Fitting a minibinder to an ankyrin repeat surface

How does a small protein grip a surface that is part aromatic and part charged? Tyrosine, tryptophan and phenylalanine offer broad faces to pack against, but the arginines and glutamates beside them are costly to pull out of water without a polar partner. That was the problem posed by this site on an ankyrin repeat domain-containing protein from Bacillaceae.

The target sequence was: MDYLKLLRAENVSGLDEYLETHDVNEEINEQSLLYWAVYENNFAFTQRLIHHGVNINKKDKLGRTALHIACYFGFYDIAELLLQHHAIADDTCFERASKGWDGHYQSEVIDLLREYVQ

The starting binder, 67 residues forming two helices joined by a loop, was: MSEEERELLRRLERLLGSLKRHIHFGDFEGEPPDSEPYVKTLAELIEAIEATERQLEEARRRRRAAQ

In silico complex, binder last:
């Protein structure tokens, strides 16, 4: 069973089956399952991984968390979900939201982050 | 347009967005554009898009055949 194929087909029931025999914190192509779900803007997979107890603050080899990725791409709903489940809102989150992937200031994500820094 | 077709179009839109971001992200603090991980992900996204397009064409044929 191939996680990335499940992700791209948006097969959530397949994800539940996959996680019966796989560690929710495993890596595919040197990135976590959570990284891939956020990278590809898949809210349902992100939510399901959190339900299965994924390590929300796991860093990749470049020191990036899932929240950093969501901030960079401006994925408000995913960023909110991650923050609600204790993702750490650090200075890098603000930097990523301020100069996002398309050069735009992500004002809604910035406002969201401010609610959780306190 | 059927509900299956709408779902496949939404999936296609998400995959195309992922492809666009992958191209830009690979040039920004990510993997070099000629690295094996970057190229592998690029190829896999293209394959998923093509598979989704084929599924969309099949769904269109099923809808037309049912009319």
């Amino acid at each position: 069973m191939d996680y990335l194929k499940l992700l791209r087909a948006e097969n959530v029931s397949g994800l539940d089956e996959y996680l019966e025999t796989h560690d929710v914190n495993e890596e595919i192509n040197e990135q976590s399952l959570l990284y891939w779900a956020v990278y590809e803007n898949n809210f349902a997979f992100t939510q399901r991984l959190i339900h299965h107890g994924v390590n929300i603050n796991k860093k990749d080899k470049l020191g990036r968390t899932a929240l950093h990725i969501a901030c960079y791409f401006g994925f408000y709903d995913i960023a909110e979900l991650l923050l609600q489940h204790h993702a750490i809102a650090d200075d890098t989150c603000f930097e990523r939201a301020s100069k996002g992937w398309d050069g735009h200031y992500q004002s809604e994500v910035i406002d969201l982050l401010r609610e959780y820094v306190q | 347009m059927s509900e299956e077709e709408r779902e496949l179009l939404r999936r296609l839109e998400r995959l195309l967005g992922s492809l666009k971001r992958h191209i830009h992200f690979g040039d920004f603090e990510g993997e070099p554009p000629d690295s094996e991980p970057y190229v592998k992900t690029l190829a896999e996204l293209i394959e998923a898009i093509e598979a989704t397009e084929r599924q969309l064409e099949e769904a269109r044929r099923r809808r037309r055949a049912a009319q």

All structures and binding outcomes here were computed, and none was measured. Each variant was made from the best design up to that point, the current lead, and compared with it.

Let's talk about H22S. The binder's H22, in the first helix, hydrogen-bonded to and packed against the target's Y39. The edit badly hurt predicted binding, and no reliable complex emerged. Serine was probably too short to reach the tyrosine as histidine had.

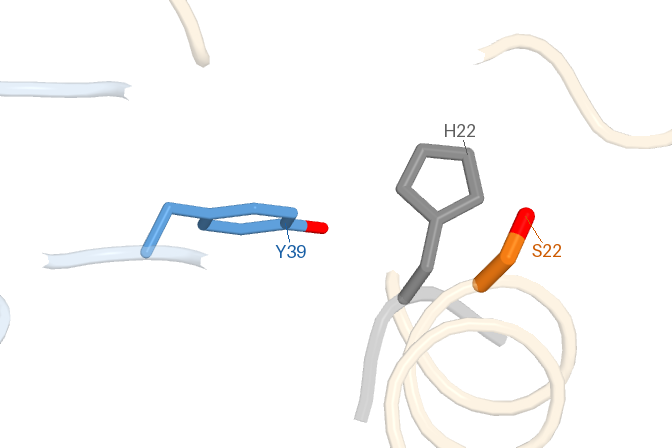
H22S near target Y39, overlaid on the earlier pose, with the old side chain gray, the new one orange and target residues blue. Each close-up shows one of several predicted models, with close polar atoms joined by dashes; the text goes by what most predictions agree on, which may be fewer bonds.

R21D and F28W came together in the first helix. R21 lay against the target's F73, F75 and W101, and F28 against its Y72. In this variant, the predicted interaction was greatly weakened, leaving no dependable pose. A short, negative aspartate seemed a poor partner for aromatic faces, though the bulkier tryptophan may also have contributed.

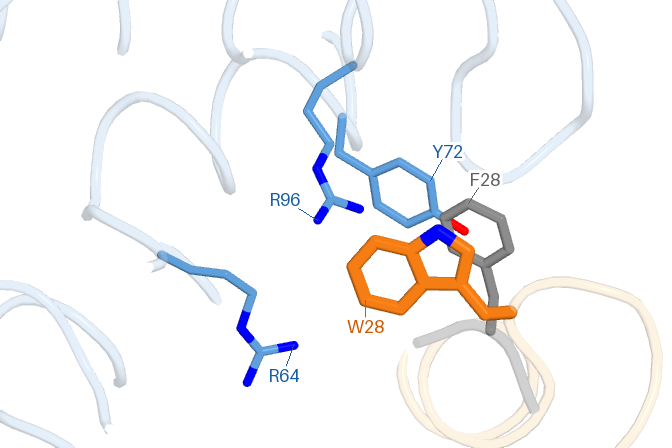
F28W near target R64, Y72 and R96, overlaid on the earlier pose.

F25V was paired with P32T. F25, in the first helix, touched target Y39, R64, I69, Y72 and F73, while P32, in the loop, had no steady partner. Introducing the pair raised predicted affinity, and this became the current lead. V25 kept only Y72 and F73, T32 made no lasting contact, and binder T41 lost target W36. Those contacts did not explain the gain, and neither edit could be credited alone.

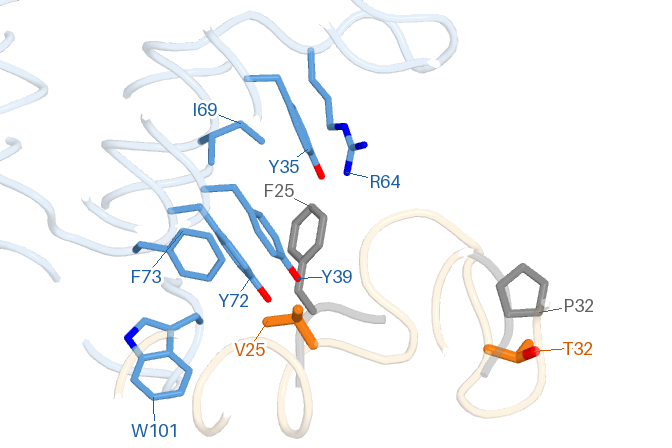
F25V and P32T with target residues including Y39, R64, Y72 and F73.

F28R replaced a ring that now rested on target R64, I69 and Y72. Incorporating it sharply reduced predicted affinity, and the binder found no convincing placement. In this lead, the ring may have supplied packing that a positive charge near R64 could not replace.

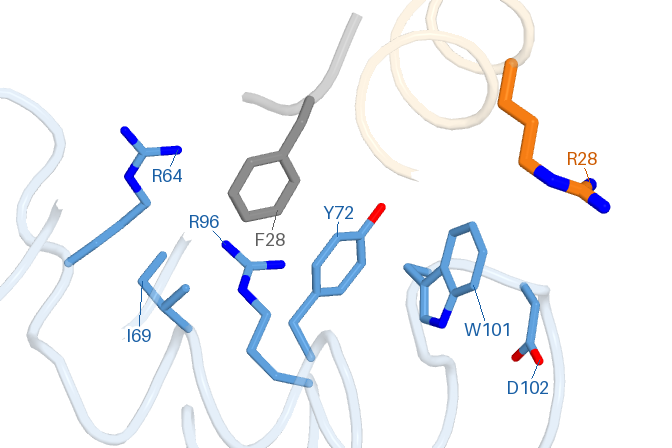
F28R near target R64, I69 and Y72, overlaid on the earlier pose.

R21K changed the arginine lying on target F73, F75 and W101 while keeping its charge. What it produced was far weaker predicted binding, with no trustworthy pose. Charge alone apparently did not suffice: arginine's flat guanidinium can stack on aromatic rings, as lysine's amine cannot.

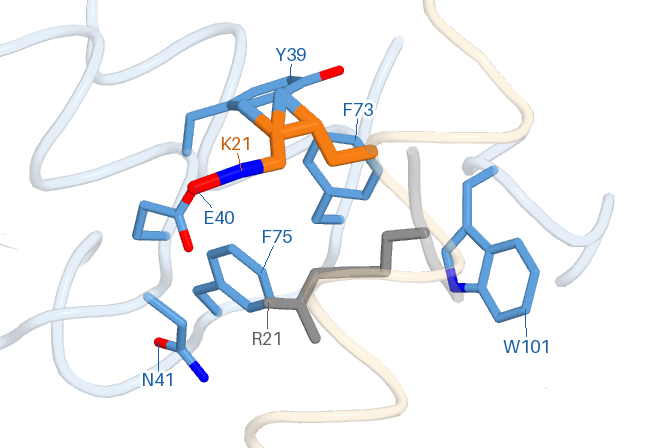
R21K with target F73, F75 and W101.

P37L altered a proline in the second helix that had no steady target contact. This variant was predicted to be a stronger binder and became the current lead. L37 packed against target N29. Binder T41 regained target W36, and binder E29 took up packing on target Y72 as F28 gave it up. Leucine probably helped by adding contact surface, and perhaps by letting the helix settle differently.

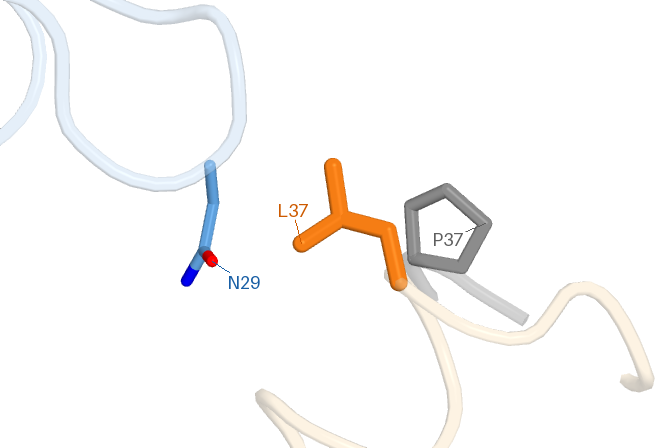
P37L beside target N29.

Let's turn to R14Y with E29Q. R14, in the first helix, formed a salt bridge with target E10 and a hydrogen bond to the N41 backbone; the loop's E29 hydrogen-bonded to and packed on target Y72. The pair hurt predicted binding. Y14 touched target R8, E10, E40 and N42, hydrogen-bonding to N42 and the E40 backbone, while Q29 had no steady partner. These new contacts may not have repaid the lost salt bridge and loop contact.

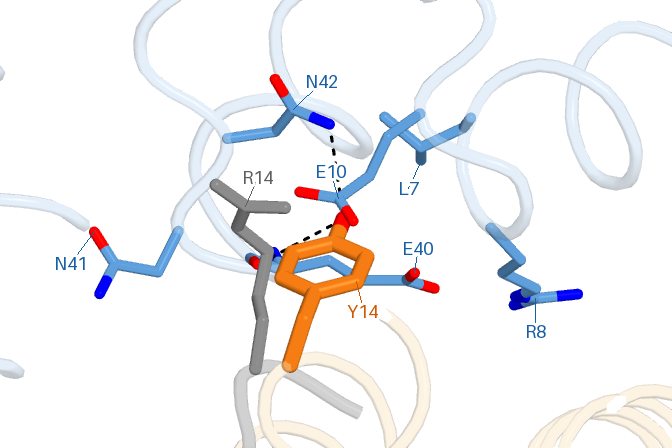
R14Y with target R8, E10, E40 and N42.

L15W and L37S replaced leucines in the first and second helices, which touched target R8 and N29 respectively. In this variant, the modelled interaction was severely weakened, with no credible complex. Tryptophan may have crowded R8, or serine may have surrendered the leucine's packing.

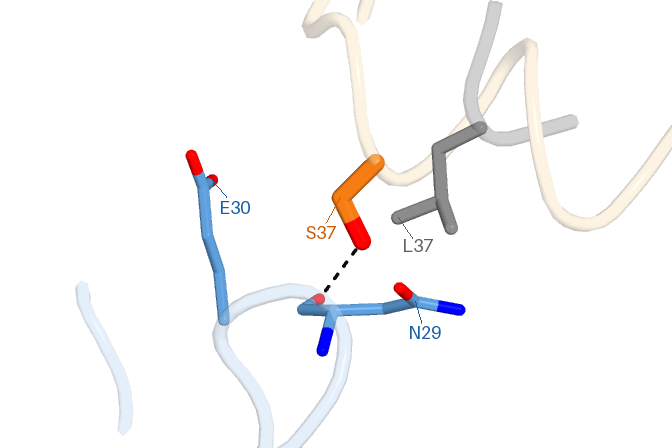
L37S near target N29 and E30.

F28M changed a ring that by now only grazed target Y72 and W101. Introducing it kept predicted affinity about the same, and the current lead stayed. M28 made no steady contact, suggesting that this position had come to contribute little.

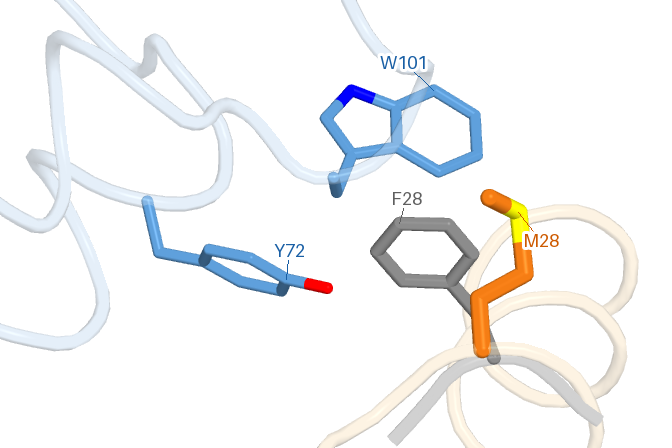
F28M near target Y72 and W101.

K20P came with E29D. K20, in the first helix, lay against target W101, and E29 engaged target Y72. Incorporating both greatly reduced predicted affinity and left the pose uncertain. Proline tends to disrupt a helix, and aspartate has less reach than glutamate, so either could have been responsible.

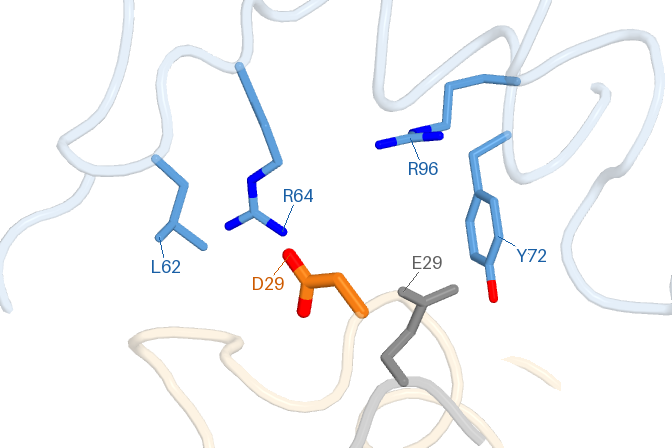
E29D with target L62, R64, Y72 and R96.

R21H and L45K changed the arginine on target F73, F75 and W101 and a second-helix leucine on target R8. What they produced was much weaker predicted binding, without a reliable pose. Histidine lacks arginine's reach, and lysine would bring a like charge near R8; both were plausible causes.

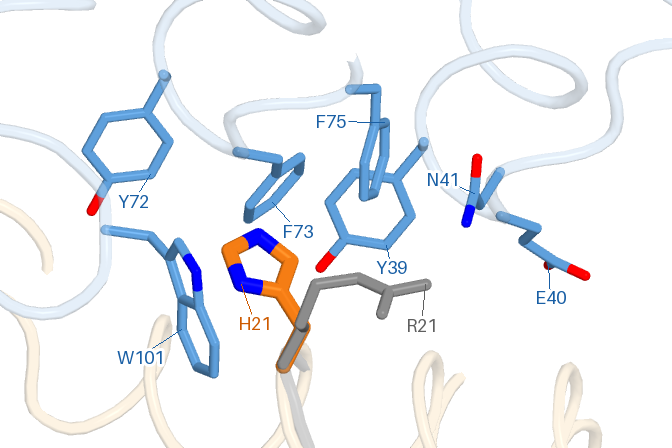
R21H near target F73, F75 and W101, overlaid on the earlier pose.

P33F replaced a loop proline with no steady partner. This variant was predicted to bind about as well as the current lead, and was not kept. F33 also found no partner. Binder F28 gained packing on target Y72, while E29 lost its packing there and V25 lost target F73, changes that may have roughly cancelled.

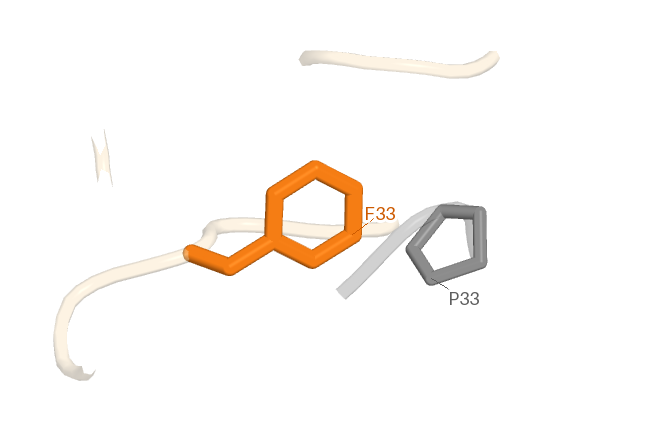
P33F, with the old binder overlaid on the new pose and no target residue close enough to draw.

Now consider K20R with H22F, at the residues that packed on target W101 and hydrogen-bonded to target Y39. Together they hurt predicted binding. R20 still touched W101, and F22 packed on Y39 without the hydrogen bond, while contacts shifted around binder R11, R14 and T41. Losing that bond was a likely cost, consistent with H22S, although K20R was never tested alone.

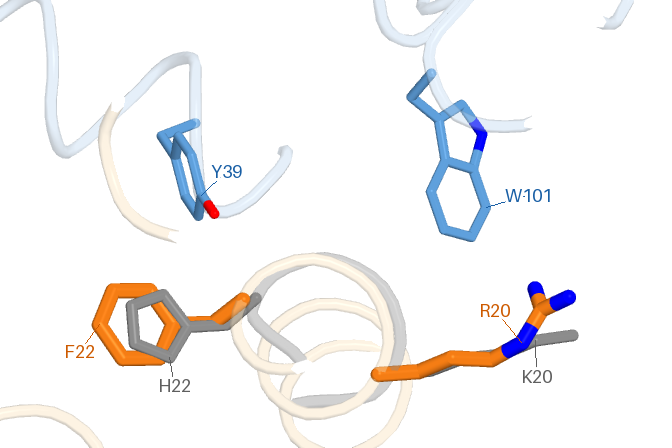
H22F and K20R with target Y39 and W101.

F28R and P33F were then combined, replacing the ring that grazed target Y72 and W101 and the unengaged loop proline. In this variant, the predicted interaction was strengthened, and it became the current lead. F33 now packed against target Y35, W36 and Y39, and binder T32 hydrogen-bonded to and packed on target R64. R28 only brushed target W101 and G103.

P33F alone had made little difference, so arginine at 28 may have let the loop shift and bring F33 onto the aromatic patch. F28R alone had been very damaging, but in an earlier lead where F28 was well packed. An edit's value evidently depended on its surroundings.

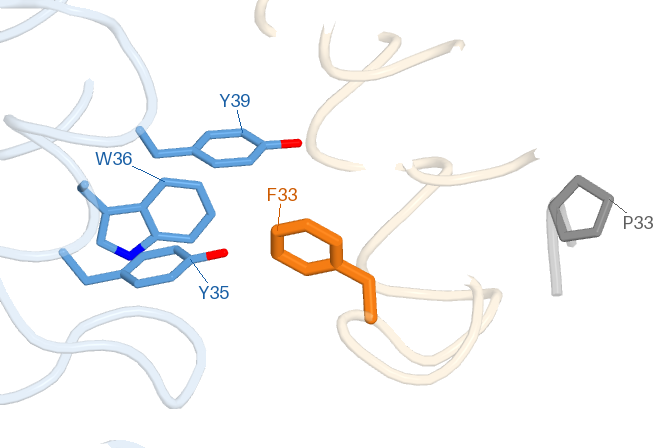
P33F with target Y35, W36 and Y39, the old binder overlaid on the new pose.

K20A and E44Y changed the lysine on target W101 and a second-helix glutamate salt-bridged to target R8. Introducing them lowered predicted affinity steeply, and no dependable complex formed in the model. Alanine offers little to pack and tyrosine has no charge to pair with R8, so either loss could have mattered.

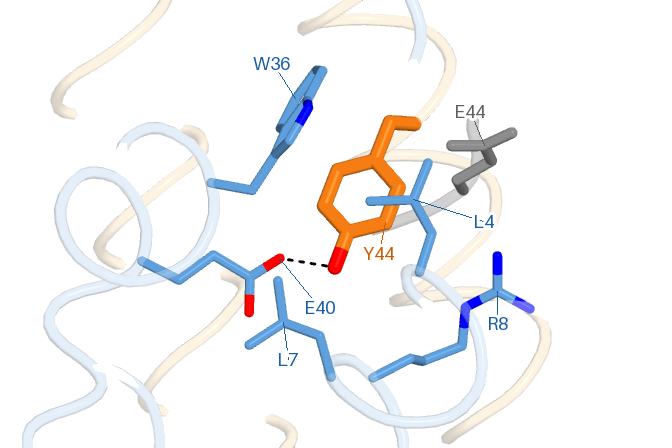
E44Y with target residues including R8, W36 and E40.

R10Y and R14F replaced arginines in the binder's first helix. R10 had no steady partner, whereas R14 paired with target E10, bonded to the N41 backbone and touched N42. Incorporating both was predicted to reduce affinity greatly, with no settled pose. As with R14Y, the lost salt bridge was a suspect, though neither variant isolated it.

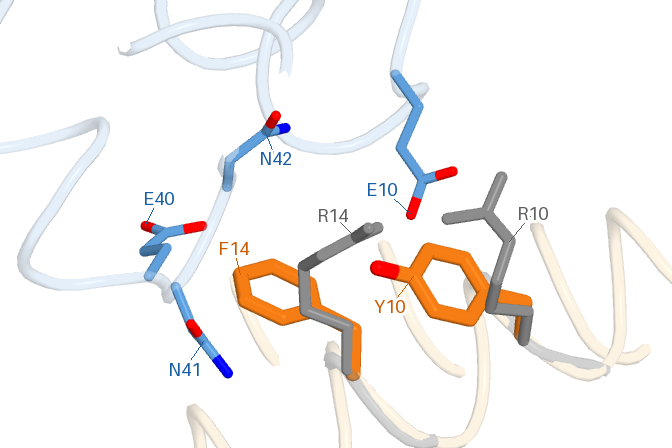
R14F and R10Y near target E10, E40, N41 and N42, overlaid on the earlier pose.

S18T added a methyl group to a first-helix serine that touched target E40 and hydrogen-bonded to its backbone. What it produced was essentially unaltered predicted binding, so the current lead stayed. T18 preserved both interactions, probably because it kept the hydroxyl, although binder T32 lost target R64 and T41 lost target W36.

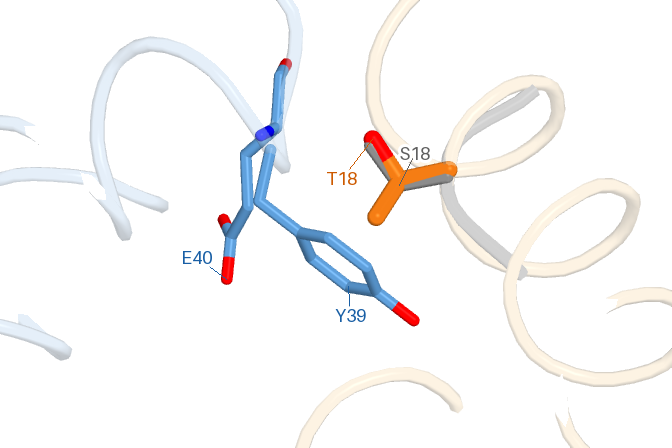
S18T with target Y39 and E40.

The best design overall carried F25V, F28R, P32T, P33F and P37L. It was predicted to bind far better than the start, with a confidently modelled interface.

Its sequence was: MSEEERELLRRLERLLGSLKRHIHVGDREGETFDSELYVKTLAELIEAIEATERQLEEARRRRRAAQ

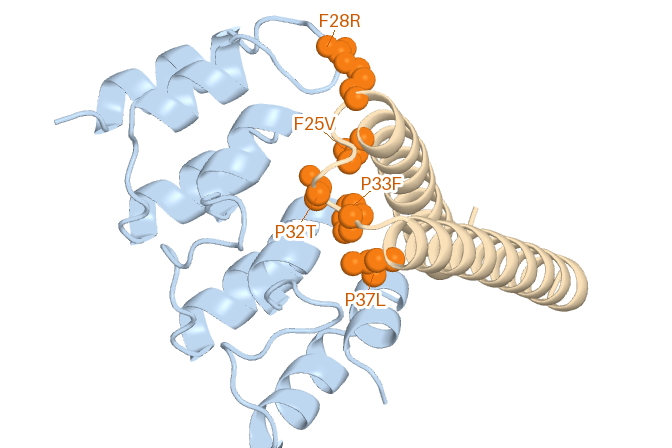
The final complex, with the target pale blue, the binder pale orange and side chains that differ from the start as orange spheres.

So what did this target want from a binder? The predictions favored arginine at binder position 21 against target F73, F75 and W101, and histidine at 22 bonding to target Y39. They favored leucine at 37 against target N29, and phenylalanine at 33 on target Y35, W36 and Y39 when accompanied by R28. Valine at 25 and threonine at 32 were favored as a pair, and either serine or threonine suited position 18.

With less certainty, because these changed only in paired edits, the predictions favored keeping charged partners: binder R14 for target E10, E44 for target R8, and E29 for target R96 and Y72. The same held for the leucines at 15 and 45 against target R8 and a long side chain at 20 against target W101. They argued against shortening the side chains at 21 and 22, trading salt bridges for aromatic bulk, or putting proline within the first helix.